Researcher: The target is the glycerol uptake operon antiterminator regulatory protein from Bacillota: MNQKIIEILDENPIIAGIKDDGGLEKVLHSSCNVVFVLYGNICSISNIVNKIKSAGKYAFVDIDLVEGTSNKEIVVDFMRKNTKADGIISSKASIVRAAREKGFYTVHRFFLIDSMSYRNLPKQYAVSKADIVEILPGCMPKVLGWVQEAIDVPVIASGLVCDKEDVVTALQAGAIAISSTNLDVWDNI

The starting binder is a nanobody: QVQLVESGGGLVQAGGSLRLSCAASGSGFSTAILGWYRQAPGKERELVAAIFGRDITKYADSVKGRFTISRDNAKNTVYLQMNSLKPEDTAVYYCNFFRFGSRGSRRDIYRYWGKGTPVTVSS

How does it sit?

Modeller: All structures and outcomes here are computed rather than measured. Numbering is sequential along each chain, not by an antibody scheme.

In the binder's CDR2, F52 rests against target P13, I14, L171 and I189, and I56 against K164, V167 and N188. Binder D55 and framework K64 form salt bridges with target K164 and E165, respectively. In CDR3, F98 and F100 lie against target Q172 and G174.

Researcher: What does R54Q/S102K/R106Y do?

Modeller: It ranks lower than the start. Binder R54 hydrogen-bonds to the backbone of target D187 and N188, while binder S102 bonds to target D10 and binder R106 grazes target D152. The variant has no reliable pose, so the cause is unclear.

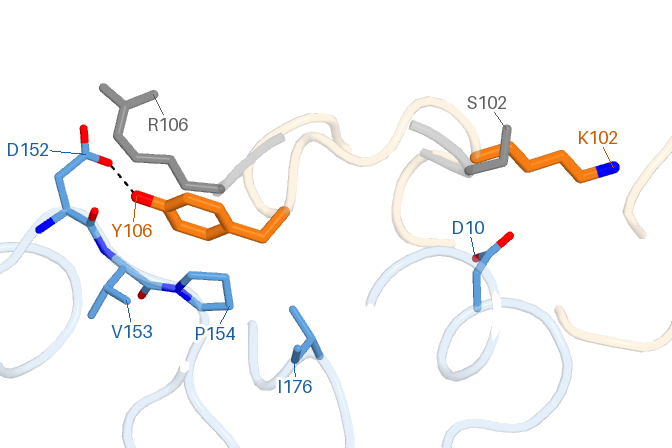
R106Y and S102K near target D10, D152 and P154, with old side chains gray, new ones orange and target residues blue. In every panel, a dashed line is a polar contact in that particular model; some don't hold up in repeat predictions, and the text doesn't count them.

Researcher: And F100R/S105T/R106Y, all in CDR3?

Modeller: That is a large predicted gain. Binder R100 keeps the phenylalanine's contact with target G174, adds a hydrogen bond to its backbone and reaches I176. Binder Y106 bonds to target D152 and the V153 backbone, and lies against V153, P154 and I176. Binder position 105 makes little contact either way. Combining hydrogen bonds with packing probably suits these target loops, though no replacement is isolated. This becomes the running best.

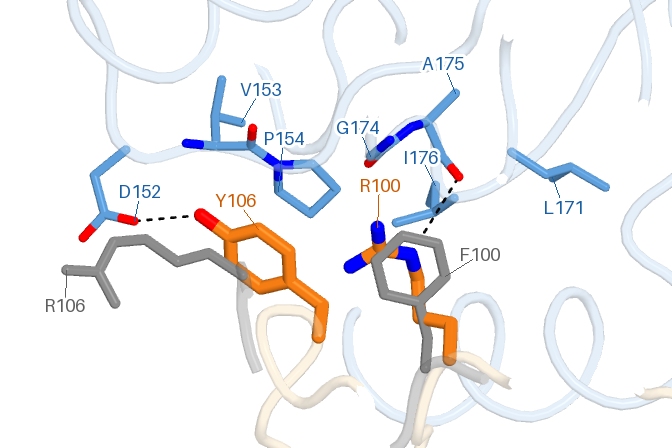
F100R and R106Y with target D152, P154, G174 and I176.

Researcher: From there, what about D55R/R100P/S102L/Y106R?

Modeller: Predicted affinity is far lower, and no dependable pose emerges. Binder R55 puts a positive charge where aspartate pairs with target K164. Proline at binder 100 cannot donate a hydrogen bond to target G174, and the side chains bonding to target D10 and D152 change too. Any of these could contribute.

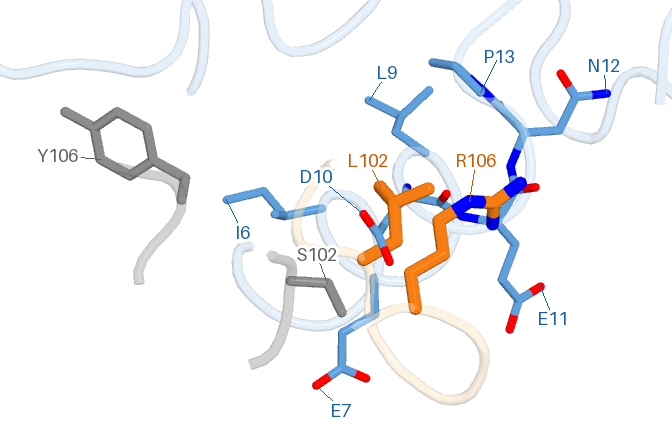
Y106R and S102L laid onto the earlier pose, with target I6, E7 and D10.

Researcher: How does G53P/T57S/R100Y/G104I fare?

Modeller: It ranks far lower and cannot be placed with confidence. Binder G53, T57 and G104 only skim the target, whereas R100 bonds to target G174. Losing that arginine may matter, as may restricting the loops by replacing their glycines.

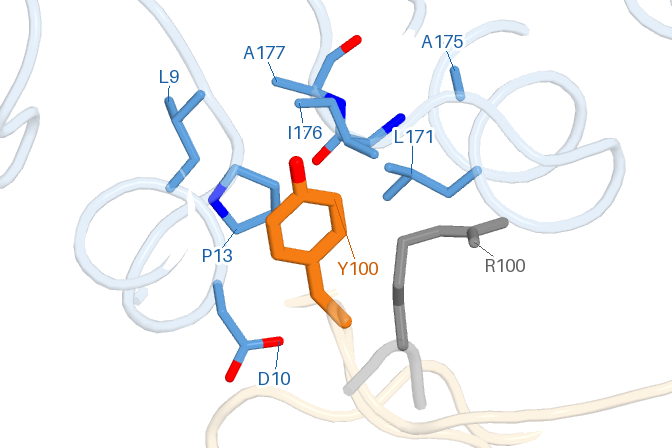
R100Y laid onto the earlier pose, with target D10, L171 and I176.

Researcher: What happens with D55T/T57K/F98I?

Modeller: The predicted effect is negative. Binder T55 adds a hydrogen bond to target N188 but gives up the K164 salt bridge, and binder position 57 stays peripheral. Binder I98 keeps target Q172 but loses L171. CDR3 also sheds packing against target G174 and I176, which the extra CDR2 bonds to target N188 apparently do not offset.

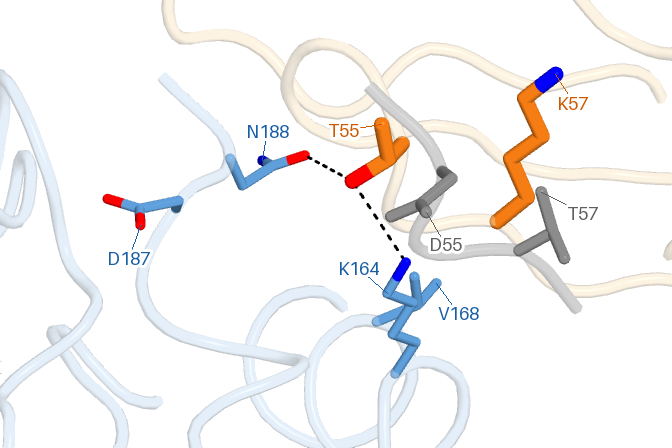
D55T and T57K beside target K164, V168 and N188.

Researcher: And A50V/I56V/S102Y/Y106A?

Modeller: This step is a large predicted loss, and the binder shifts. Its shorter V56 leaves the site around target V167, its A106 meets target Q148 instead of the D152 loop, and its Y102 lacks serine's bond to target D10. Binder V50 finds no steady partner. The salt bridge to target K164 goes too, suggesting broad disruption.

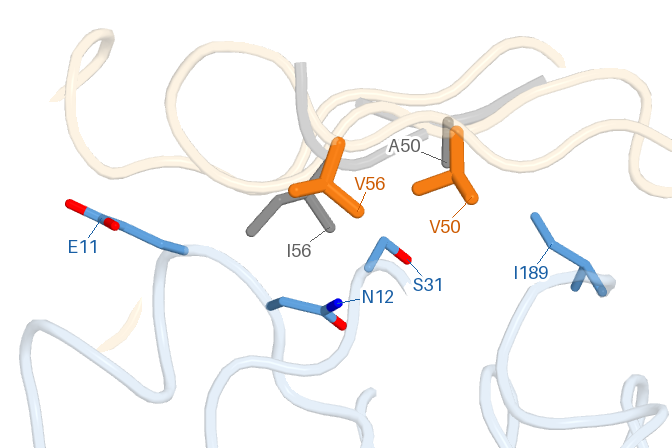
I56V and A50V near target E11, N12 and I189, with the old binder laid onto the new pose.

Researcher: What about T31Y/I56E/R100N/Y106F?

Modeller: It is expected to hurt greatly, and its pose is uncertain. Binder E56 brings charge to a partly nonpolar site, N100 has less reach than arginine, and F106 lacks tyrosine's hydrogen-bonding hydroxyl. Binder Y31 adds bulk near target D10 and E11. These possible causes cannot be separated.

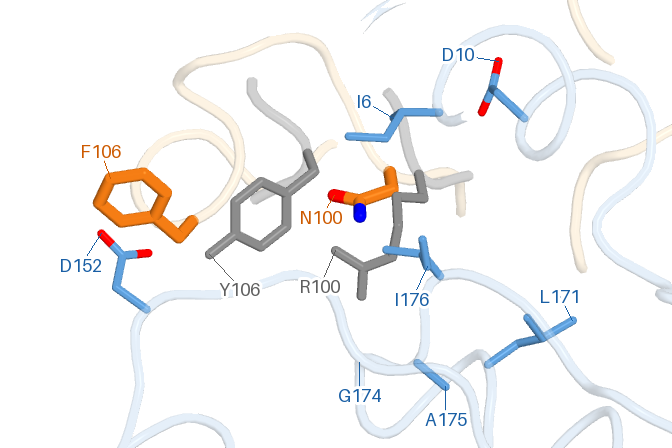
Y106F and R100N laid onto the earlier pose, with target D152, G174 and I176.

Researcher: How does F52V/R54S/D55S/F98L compare?

Modeller: Predicted affinity is higher. Binder V52 sits against target V168 and L171, leaving P13, I14 and I189, while binder I56 picks up target I14. Binder S54 still bonds to the target N188 backbone, and binder L98 retains target Q172, although D55S gives up the salt bridge.

In CDR3, R103 now pairs with target D152 as binder Y106 loses its bond there. Smaller side chains may let the loops settle differently, but the credit belongs to the set. It is carried forward as the running best.

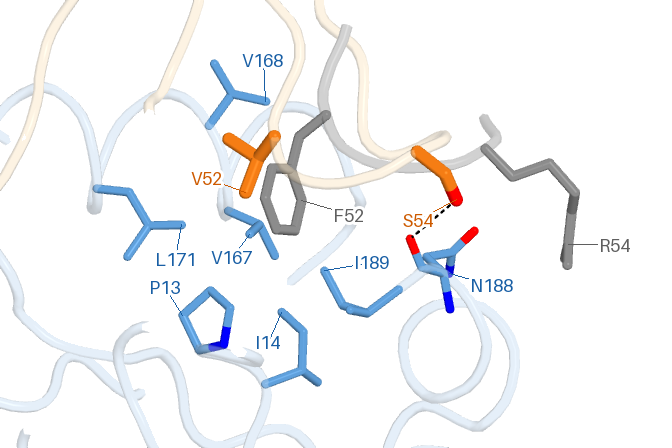
F52V and R54S with target I14, V168, L171 and N188.

Researcher: On that design, what does I109R/Y110E/R111E do?

Modeller: It ranks about the same, so it is not kept. Binder R109 stays against target G174 and adds a bond to the L171 backbone, while binder E111 loses arginine's bond to the target Q172 backbone. These may cancel. Binder position 110 has no stable contact either way.

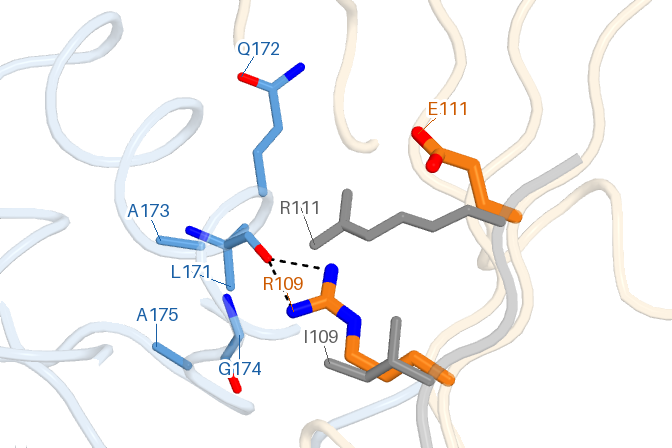
I109R and R111E beside target L171, Q172 and G174.

Researcher: And S102P/I109R/Y110E?

Modeller: The predicted effect is strongly negative. This time binder R109 loses contact with target G174, and binder S54 loses its bond to target N188. Binder P102, like the serine, only brushes the target. Proline may distort CDR3, but the previous step also differs at binder 111, so it is not isolated.

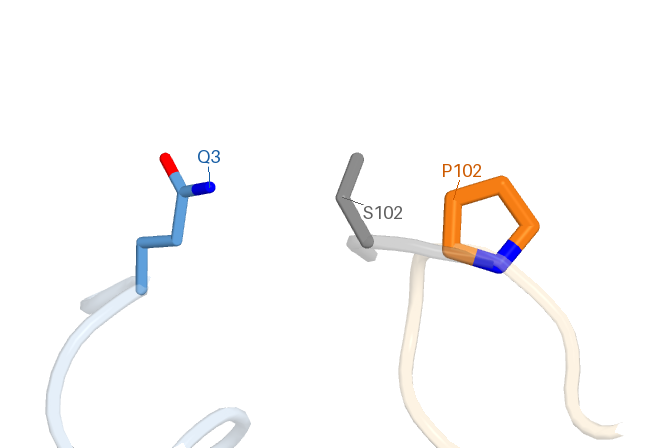
S102P near target Q3.

Researcher: What comes of S54G/L98A/T105Q/I109H?

Modeller: A predicted loss. Binder G54 drops the bond to target N188, while binder A98 and H109 no longer hold target Q172 and G174. Binder Q105 meets target G174 instead of V153 and P154. Several modest losses may be adding up.

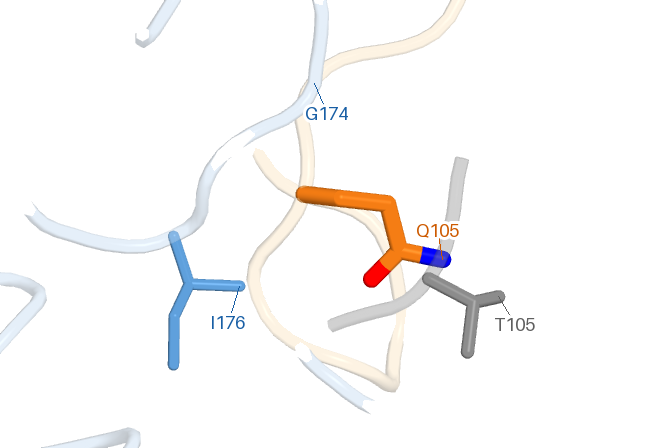
T105Q with target G174 and I176, the old binder laid onto the new pose.

Researcher: How about I56M/K58T/R103K/Y106I?

Modeller: It ranks lower. Binder I106 gains packing against target L144, V147 and V155, and binder M56 keeps much of isoleucine's site. However, binder T58 loses the hydrogen bond to target T169, and neither K103 nor R107 of the binder pairs with target D152. Those polar losses may outweigh the added packing.

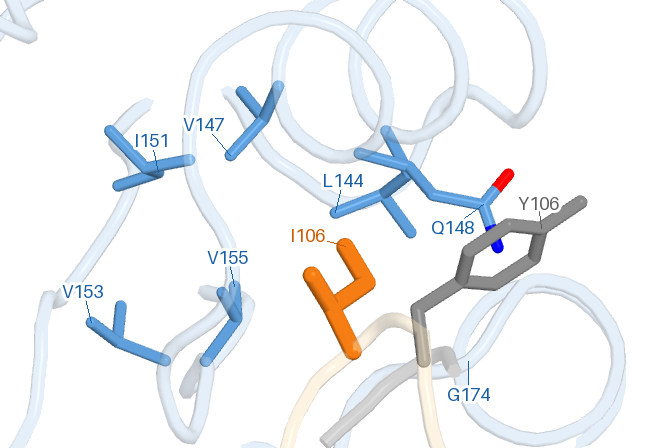
Y106I among target L144, V147, Q148 and V155.

Researcher: What does V52F/R100F/Y106R give?

Modeller: Much lower predicted affinity. All are returns to starting residues. In the running best, R100 forms a salt bridge with target D10 and bonds to the A175 backbone. Phenylalanine can do neither, and rests on target L171. Binder F52 regains target P13 and I189, but binder R106 has no steady partner, and neighbouring R103 and R107 lose polar contacts. A loosened CDR3 is the likely cost.

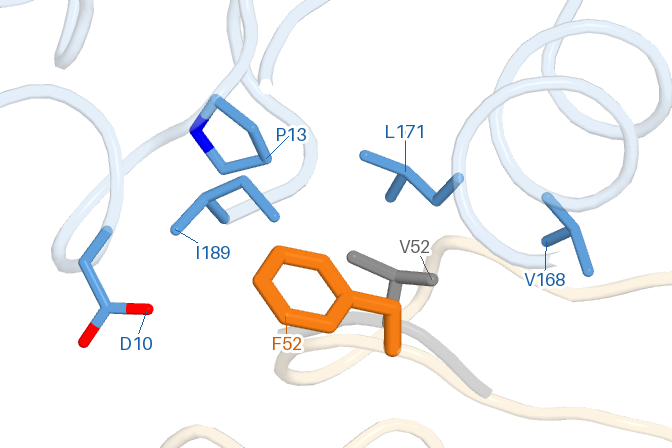
V52F with target P13, V168, L171 and I189.

Researcher: And I33G/G53N/S54N/S55T?

Modeller: That ranks far lower. In CDR1, glycine removes the side chain lying against target L171. Binder N54 and I56 lose their hold on target N188, while binder N53 and T55 make only glancing contacts. Both changes plausibly weaken this side of the interface.

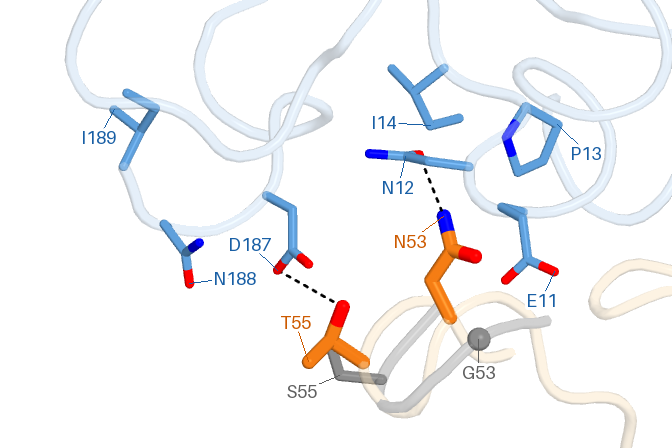
G53N and S55T near target N12, I14, D187 and N188.

Researcher: What is the effect of A50I/T105P/R107S/R111Q?

Modeller: A large predicted loss, with no trustworthy pose. In the running best, R107 bonds to the backbone of target Q148, E149 and I151 and forms salt bridges with E149 and D152. Serine has neither the reach nor the charge for that acidic helix end. Still, proline at binder 105, bulk at 50 or the change at 111 could share the blame.

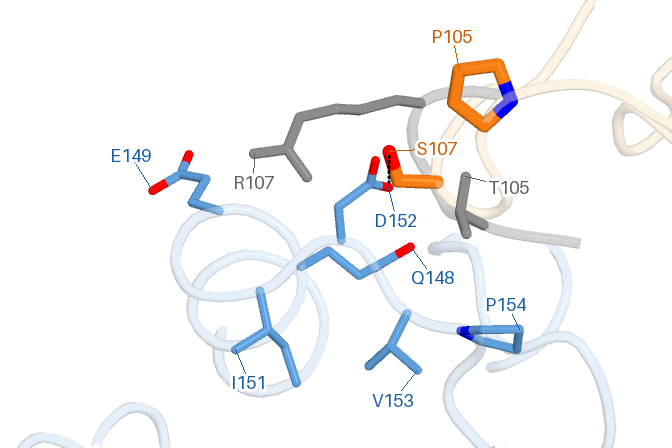
R107S and T105P with target Q148, E149, D152 and P154.

Researcher: How does R103M/Y106K/R111S do?

Modeller: Predicted affinity is essentially unchanged, and the running best stays. Binder K106 lies against target Q148 as tyrosine does. Binder M103 loses the salt bridge to target D152, and binder S111 the bond to target Q172. The contacts do not explain the tie, though it suggests these bonds are dispensable here.

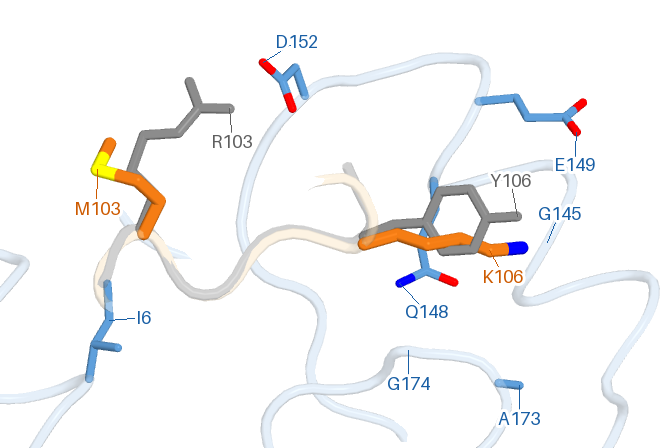
Y106K and R103M near target I6, Q148 and D152.

Researcher: What about V52A/S54G/L98F/R100P?

Modeller: It is expected to hurt badly, and no clear pose is predicted. The replacements trim side chains facing target V168, L171 and N188, enlarge the one at Q172, and remove the arginine paired with D10. This fits a need for binder R100 without proving it.

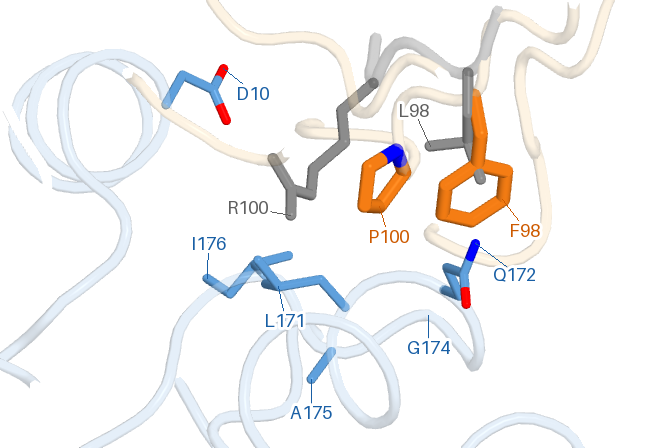
R100P and L98F with target D10, Q172 and I176.

Researcher: And S102R/G104A/Y106M?

Modeller: The predicted effect is neutral, so it is not carried forward. Binder M106 extends from target Q148 to the nonpolar L144, V147 and V155, and binder A104 meets target I6. Binder position 102 remains marginal. Binder R107 loses its salt bridge to target D152, perhaps cancelling the added packing.

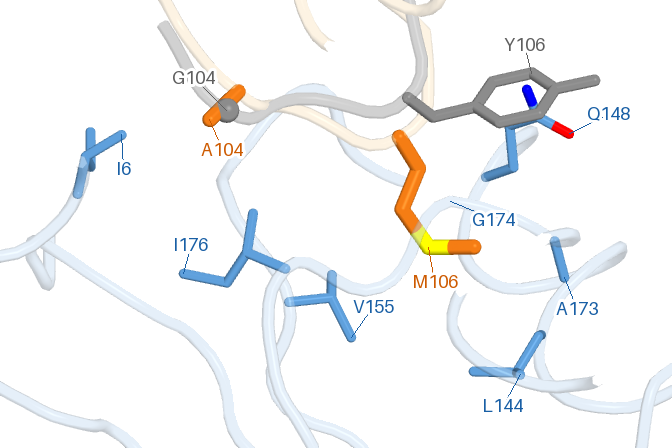
Y106M and G104A with target I6, L144, Q148 and V155.

Researcher: Which design is best overall?

Modeller: The one carrying F100R/S105T/R106Y and F52V/R54S/D55S/F98L. It ranks far higher than the start and has a confidently predicted interface: QVQLVESGGGLVQAGGSLRLSCAASGSGFSTAILGWYRQAPGKERELVAAIVGSSITKYADSVKGRFTISRDNAKNTVYLQMNSLKPEDTAVYYCNFLRRGSRGTYRDIYRYWGKGTPVTVSS

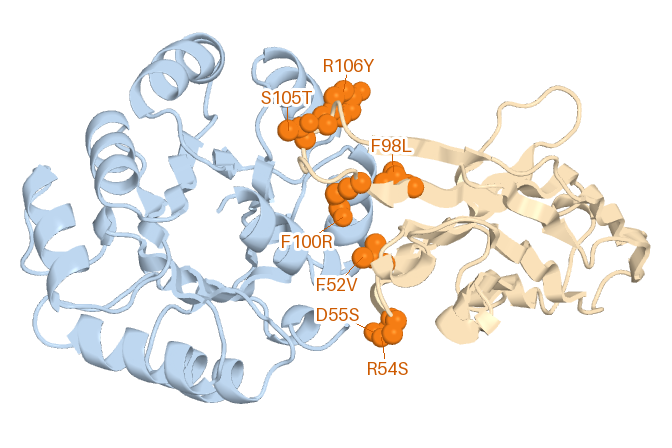
The whole final complex, with the target pale blue, the binder pale orange and side chains that differ from the start as orange spheres.

Researcher: What does this target want from a binder?

Modeller: The predictions favor CDR3 arginines that reach both acidic side chains and exposed backbone: binder R100 at target D10 and A175, and binder R107 around target E149 and D152. Every step replacing R100 ranks far lower, though always alongside other changes, so preferences at single positions remain inferences.

They also favor aliphatic side chains at binder 33, 52 and 56 over target I14, V167, V168 and L171, with binder L98 against target Q172. Around that patch, a small polar residue at binder 54 suits target N188, while binder K58 and K64 engage target T169 and E165.

Binder 103 and 111 appear more tolerant, and 106 accepts tyrosine, lysine or methionine in some combinations. The predictions argue against prolines in the binding loops, cutting packing residues down to glycine or alanine, and giving up polar contacts just to add nonpolar ones.